# Side-chain swaps in an antibody Fv against a Blastomonas tail assembly chaperone

The target was a tail assembly chaperone E/41/14-like protein from Blastomonas, possibly a single domain of it: MAAQTIHRLKHPVALQFRQSDGSIRDESITELKLRRPAARDLRLVDSYGSQMVGMMIALIAALSGQEIEVIEKLDAEDFGDLSDVVSDFLPDGPKTGATG

The starting antibody Fv: VH: QVQLVQSGAEVKKPGASVKVSCKASGYIYKYDEISWVRQAPGQGIEWMGWINLDDGKTNYAQKVQGRVTMTTDRSTSTAYMDLRSLRSDDTAVYYCARGLDIILPDDDEDIVKAVWGQGTTVTVSS VL: DVVMTQSPLSLPVTLGQPASISCRSSQSLLDSDGDTYLNWFQQRPGQSPRRLIYKASKRSSGVPDRFSGSGSGTDFTLKISRVEAEDVGFYYCMQNLGATHTFGGGTKVEIK

The site comprised target strand residues from A14 to I29, the intervening loop at S20 and D21, and a partly helical stretch from S64 to K73. The antibody's CDR-H3 paired backbone to backbone with target Q16 and R18.

Binder residues are marked HC (heavy chain) or LC (light chain), and unmarked residues belong to the target. Numbering is sequential along each chain, without an antibody scheme. All structures and binding outcomes here were computed, not measured. Each variant was compared with the incumbent, the best design up to that point.

## HC Y31->H/W50->K/R98->F

The HC Y31->H/W50->K/R98->F variant came out behind the starting design in the prediction. Histidine kept the tyrosine's packing against F17 and R25, but traded E27 packing for a hydrogen bond to the D26 backbone. HC K50 only grazed S20, where tryptophan had rested, and HC F98 lost the arginine's faint contact with E67. Any of these losses could have contributed.

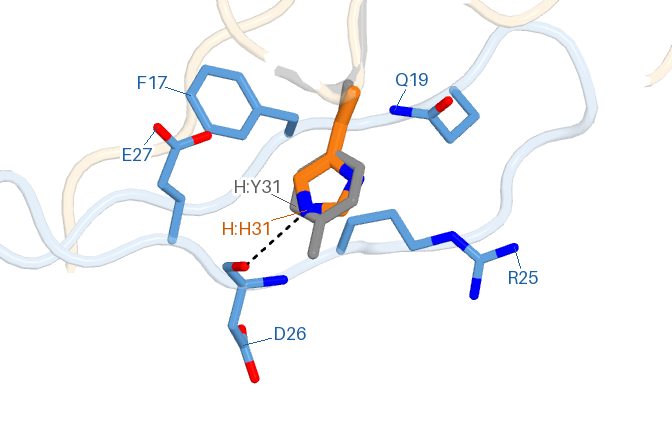
HC Y31->H near F17, R25, D26 and E27, with the old side chain gray, the new one orange and target residues blue. Only one of the repeated predictions is pictured each time, with dashes for its possible hydrogen bonds; some don't hold up in repeat predictions, and the text doesn't count them.

## HC Y31->N

HC Y31->N left predicted binding about unchanged and was not kept. Asparagine still lay against F17 and R25, and replaced the ring's E27 packing with hydrogen bonds to E27 and the D26 backbone. Polar contacts apparently made up for the smaller surface.

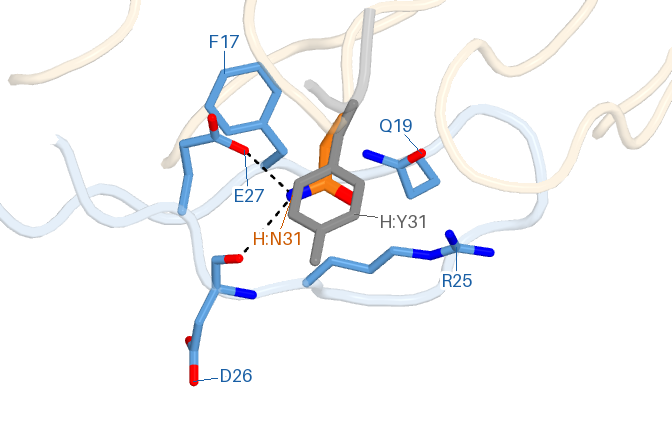
HC Y31->N with target F17, Q19, R25, D26 and E27.

## LC Y37->W

The calculation favored LC Y37->W, which became the incumbent. Tyrosine had both packed against R18 and hydrogen-bonded to it, whereas tryptophan only packed. A broad indole suits arginine's flat guanidinium group and aliphatic stem, which may have outweighed the lost bond.

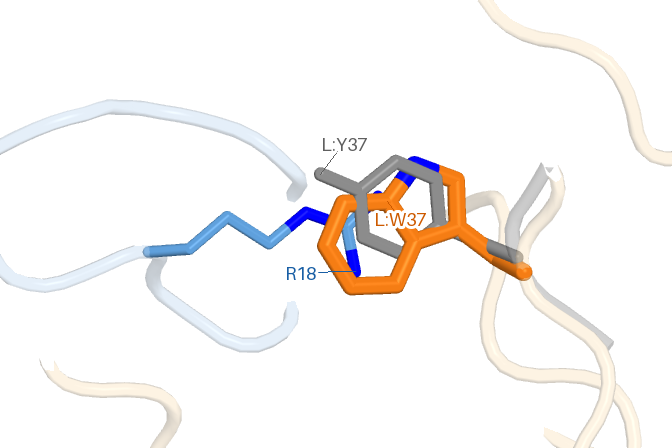
LC Y37->W beside target R18.

## HC Y29->E/Y31->H/I102->L

With HC Y29->E/Y31->H/I102->L, the Fv was predicted to bind more weakly. HC Y29 had nestled among F17, I29 and Q66 and hydrogen-bonded to Q66, but glutamate merely brushed Q66. HC H31 retained only F17, while HC L102 preserved the contacts with L15 and F17. Replacing a ring with a charge on a largely hydrophobic patch was a plausible cost, though it was not tested alone.

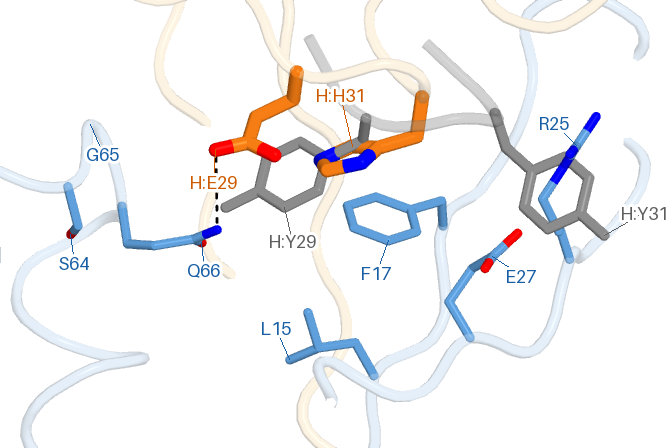
HC Y29->E/Y31->H with target residues including L15, F17, E27 and Q66.

## HC E33->D / LC S60->D

The pair HC E33->D / LC S60->D was expected to hurt. The shorter HC D33 kept its hydrogen bonds to S20 but no longer packed against Q19. LC position 60 had no stable target contact in either form, so reduced reach in CDR-H1 was the more visible explanation.

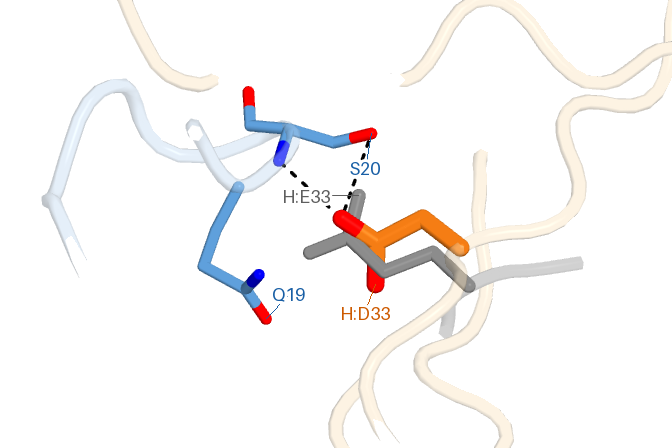
HC E33->D next to target Q19 and S20.

## HC Y31->G

On its own, HC Y31->G was disfavored by the calculation. Removing the ring erased its packing with F17, R25 and E27, and glycine offered just a backbone hydrogen bond to E27. Nearby, HC Y29 stopped packing against Q66 and HC L100 against F17. New contacts, such as HC V112 with F17, seemingly did not compensate.

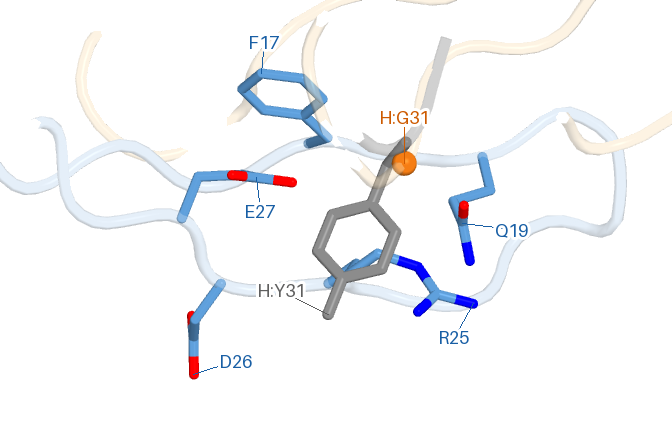
HC Y31->G with target F17, Q19, R25, D26 and E27.

## HC Y31->E/K57->S

HC Y31->E/K57->S came out far behind in the prediction. Glutamate formed a salt bridge with R25, but gave up F17 and sat close to the similarly charged E27. In CDR-H2, serine could not replace the lysine's salt bridge to D21. Repulsion and a lost ion pair probably added up, although their shares could not be separated.

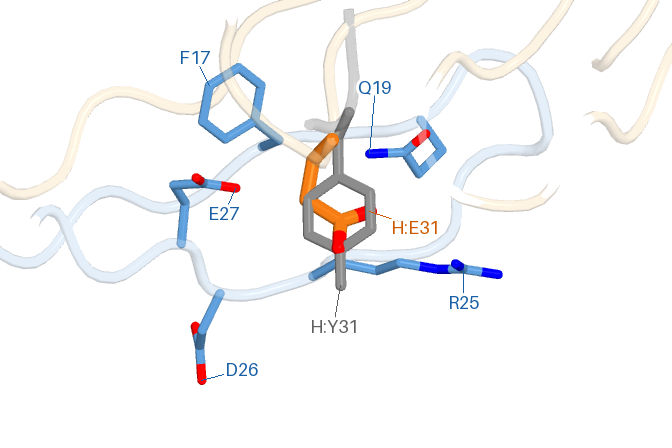
HC Y31->E near target F17, R25 and E27.

## HC K113->H

Weaker binding was predicted for HC K113->H. This CDR-H3 lysine had formed salt bridges with E67 and E69. Histidine, shorter and mostly uncharged at neutral pH, managed only packing with E67 and a hydrogen bond to E69. The acidic pair appeared to prefer a full positive charge.

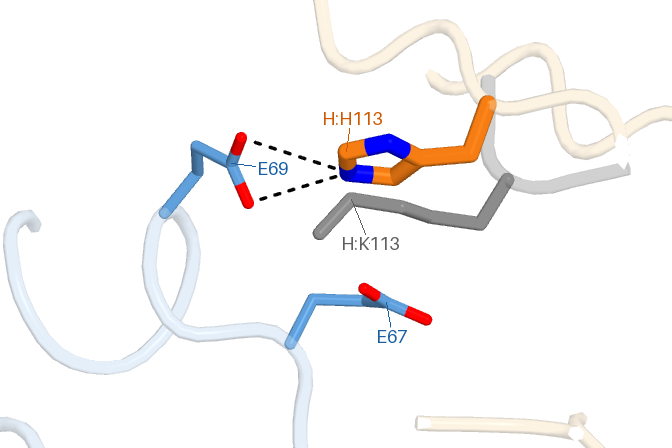
HC K113->H beside target E67 and E69.

## HC Y31->G/D101->V / LC G98->Q

The combination HC Y31->G/D101->V / LC G98->Q came out ahead in the prediction and became the incumbent. HC V101 kept the backbone pairing with R18 and added packing against it. HC G31 lost the ring's contacts but made a backbone hydrogen bond to Q19, while HC Y27 left G65 to pack against E27 and I29 and hydrogen-bond to E27. LC Q98, like the glycine before it, scarcely reached S20.

Since HC Y31->G had been disfavored alone, the gain presumably depended on its companions. The valine's packing and the new HC Y27 contacts were both candidates.

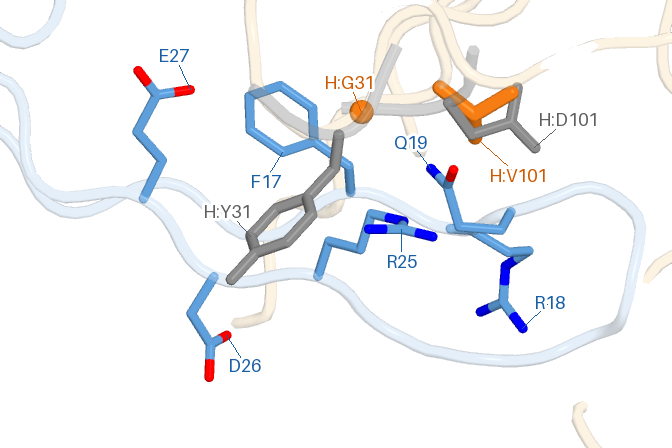
HC Y31->G/D101->V with target residues including F17, R18, Q19 and E27.

## HC I102->D

The calculation disfavored HC I102->D. Isoleucine had packed against F17, whereas aspartate made only a backbone hydrogen bond with R18, as HC V101 lost its own. HC L100 also came away from F17. A carboxylate was probably a poor replacement for hydrocarbon beside that ring.

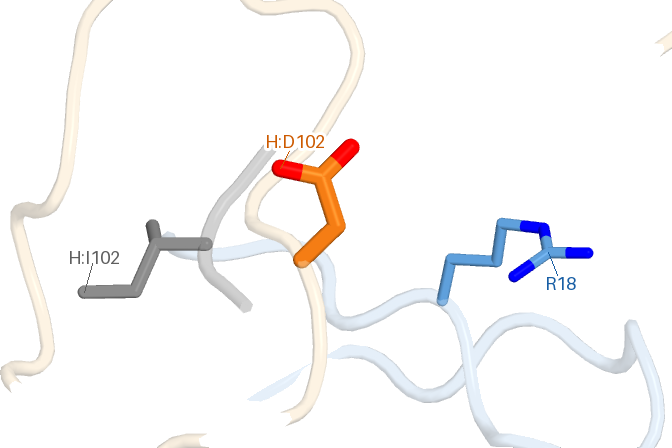
HC I102->D near target R18, with the old binder superimposed on the new pose.

## HC E33->S/L104->D / LC D33->W

HC E33->S/L104->D / LC D33->W was predicted to bind more weakly. HC S33 lost the glutamate's hydrogen bonds to S20, and LC W33 gave up a salt bridge to R18 without finding another partner. HC D104 gained a salt bridge with K73, which leucine had only skimmed, but that apparently did not cover the losses.

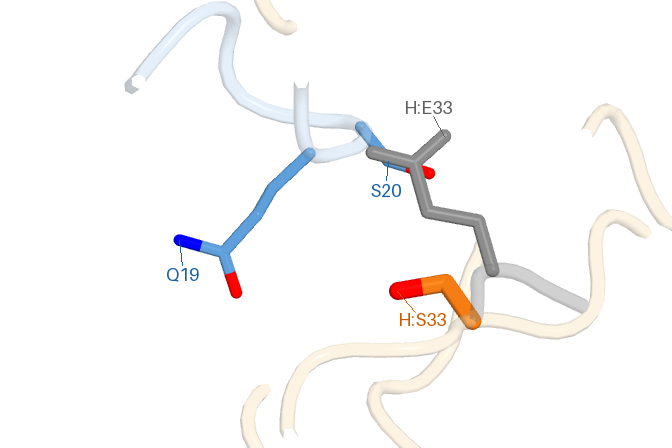
HC E33->S beside target Q19 and S20.

## HC G31->Y/V101->E

HC G31->Y/V101->E was expected to hurt badly. The restored tyrosine regained F17, R25 and E27, while HC Y27 lost E27 and I29 and returned to G65, suggesting that the two rings competed for space. HC E101 kept both backbone pairing and packing with R18, but formed no salt bridge to repay a possible desolvation cost. The contacts did not fully explain so large a drop.

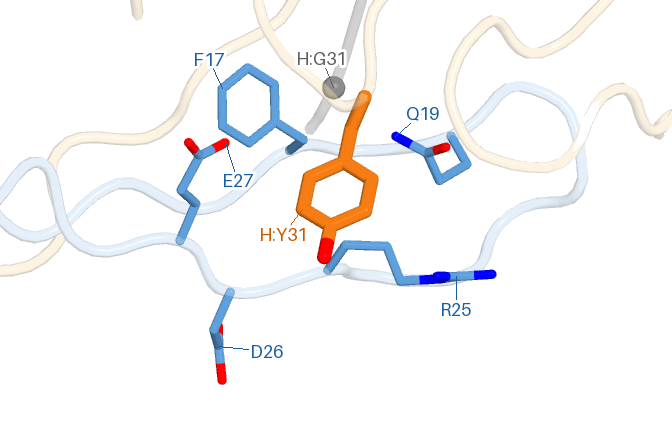
HC G31->Y with target F17, Q19, R25, D26 and E27.

## LC D33->N/A99->R

The prediction put LC D33->N/A99->R about level with the incumbent, which stayed. LC N33 lost the salt bridge to R18, and LC R99 rested against D21 as alanine had, without forming an ion pair. New contacts with R25, including a salt bridge from HC D54, may have balanced the loss.

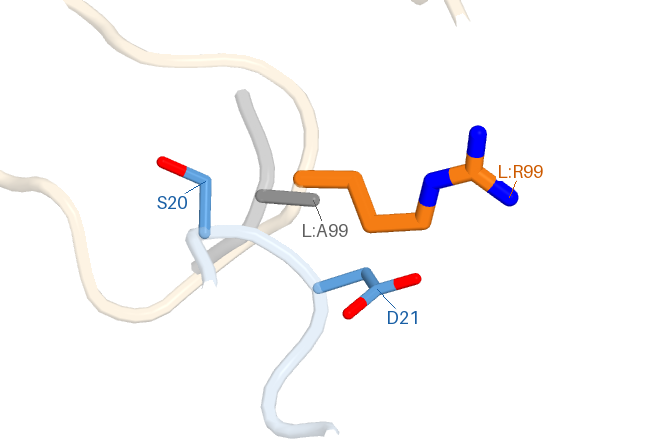
LC A99->R near target S20 and D21.

## HC G31->S / LC A99->G

The HC G31->S / LC A99->G variant fell behind in the prediction. Serine added F17 packing and hydrogen bonds to E27, but HC Y27 again lost its hold on E27. LC G99 exchanged D21 packing for a backbone hydrogen bond with S20. The new contacts may have been worth less than those they displaced.

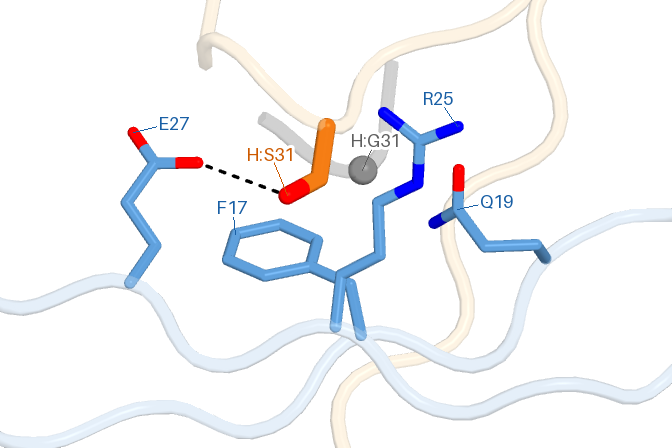
HC G31->S with target F17, Q19, R25 and E27.

## HC L104->F/D108->G

HC L104->F/D108->G was predicted to bind more tightly and was kept. Where leucine had hardly reached K73, phenylalanine settled against L15, E69, V70 and K73, and the adjacent HC P105 picked up A14 and L15. The larger ring plausibly filled a space between strand and helix. HC position 108 had no stable target contact before or after, but glycine could have helped the loop adjust, so the credit belonged to the pair.

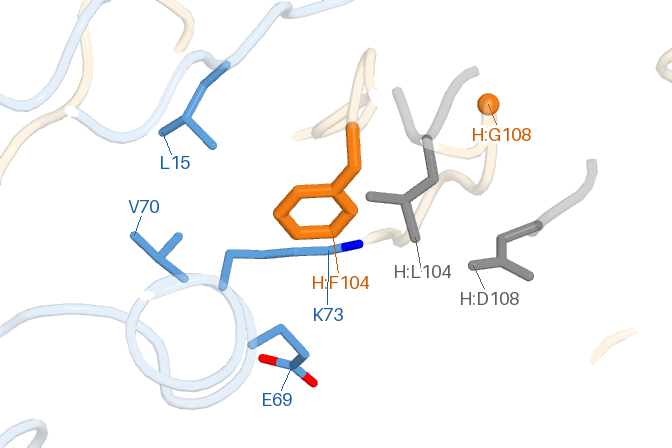
HC L104->F/D108->G with target L15, E69, V70 and K73.

## The resulting design

The best design carried HC Y31->G/D101->V/L104->F/D108->G and LC Y37->W/G98->Q. It came out far ahead of the start in the prediction, with a confidently modelled interface.

Its sequence: VH: QVQLVQSGAEVKKPGASVKVSCKASGYIYKGDEISWVRQAPGQGIEWMGWINLDDGKTNYAQKVQGRVTMTTDRSTSTAYMDLRSLRSDDTAVYYCARGLVIIFPDDGEDIVKAVWGQGTTVTVSS VL: DVVMTQSPLSLPVTLGQPASISCRSSQSLLDSDGDTWLNWFQQRPGQSPRRLIYKASKRSSGVPDRFSGSGSGTDFTLKISRVEAEDVGFYYCMQNLQATHTFGGGTKVEIK

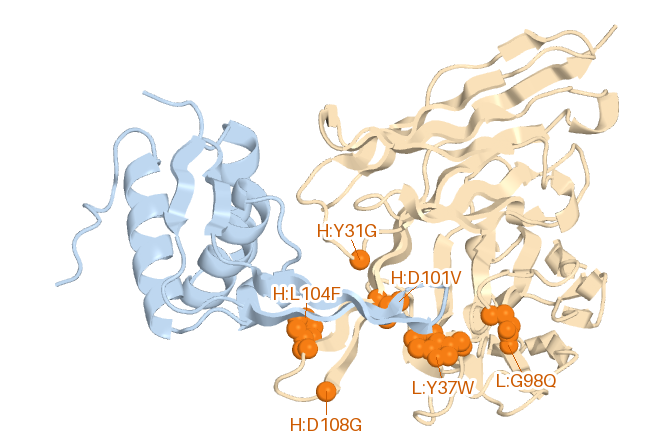
The whole final complex, with the target pale blue, the binder pale orange and side chains that differ from the start as orange spheres.

## What this target wants from a binder

The predictions favored a CDR-H3 that paired with the target strand through the backbones of HC V101 and HC I103, surrounded by nonpolar side chains. HC L100 and HC I102 covered F17, while aromatic rings at HC Y29 and HC F104 reached both L15 and V70. R18 was well served by packing from LC W37 and HC V101.

Around that core, the calculations preferred matched polar partners: a long acid at HC E33 for Q19 and S20, and a positive charge at HC K113 for E67 and E69. The best model also paired HC K57 with D21, and HC aspartates with R25 and K73. HC position 31 depended on context, with glycine favored only alongside other swaps, when HC Y27 took over E27 and I29.

The predictions argued against acids at HC positions 29, 31 and 102, shortening HC E33, and neutralizing HC K113. Of these, only the swaps at HC positions 102 and 113 were tested alone, so the other warnings are less certain.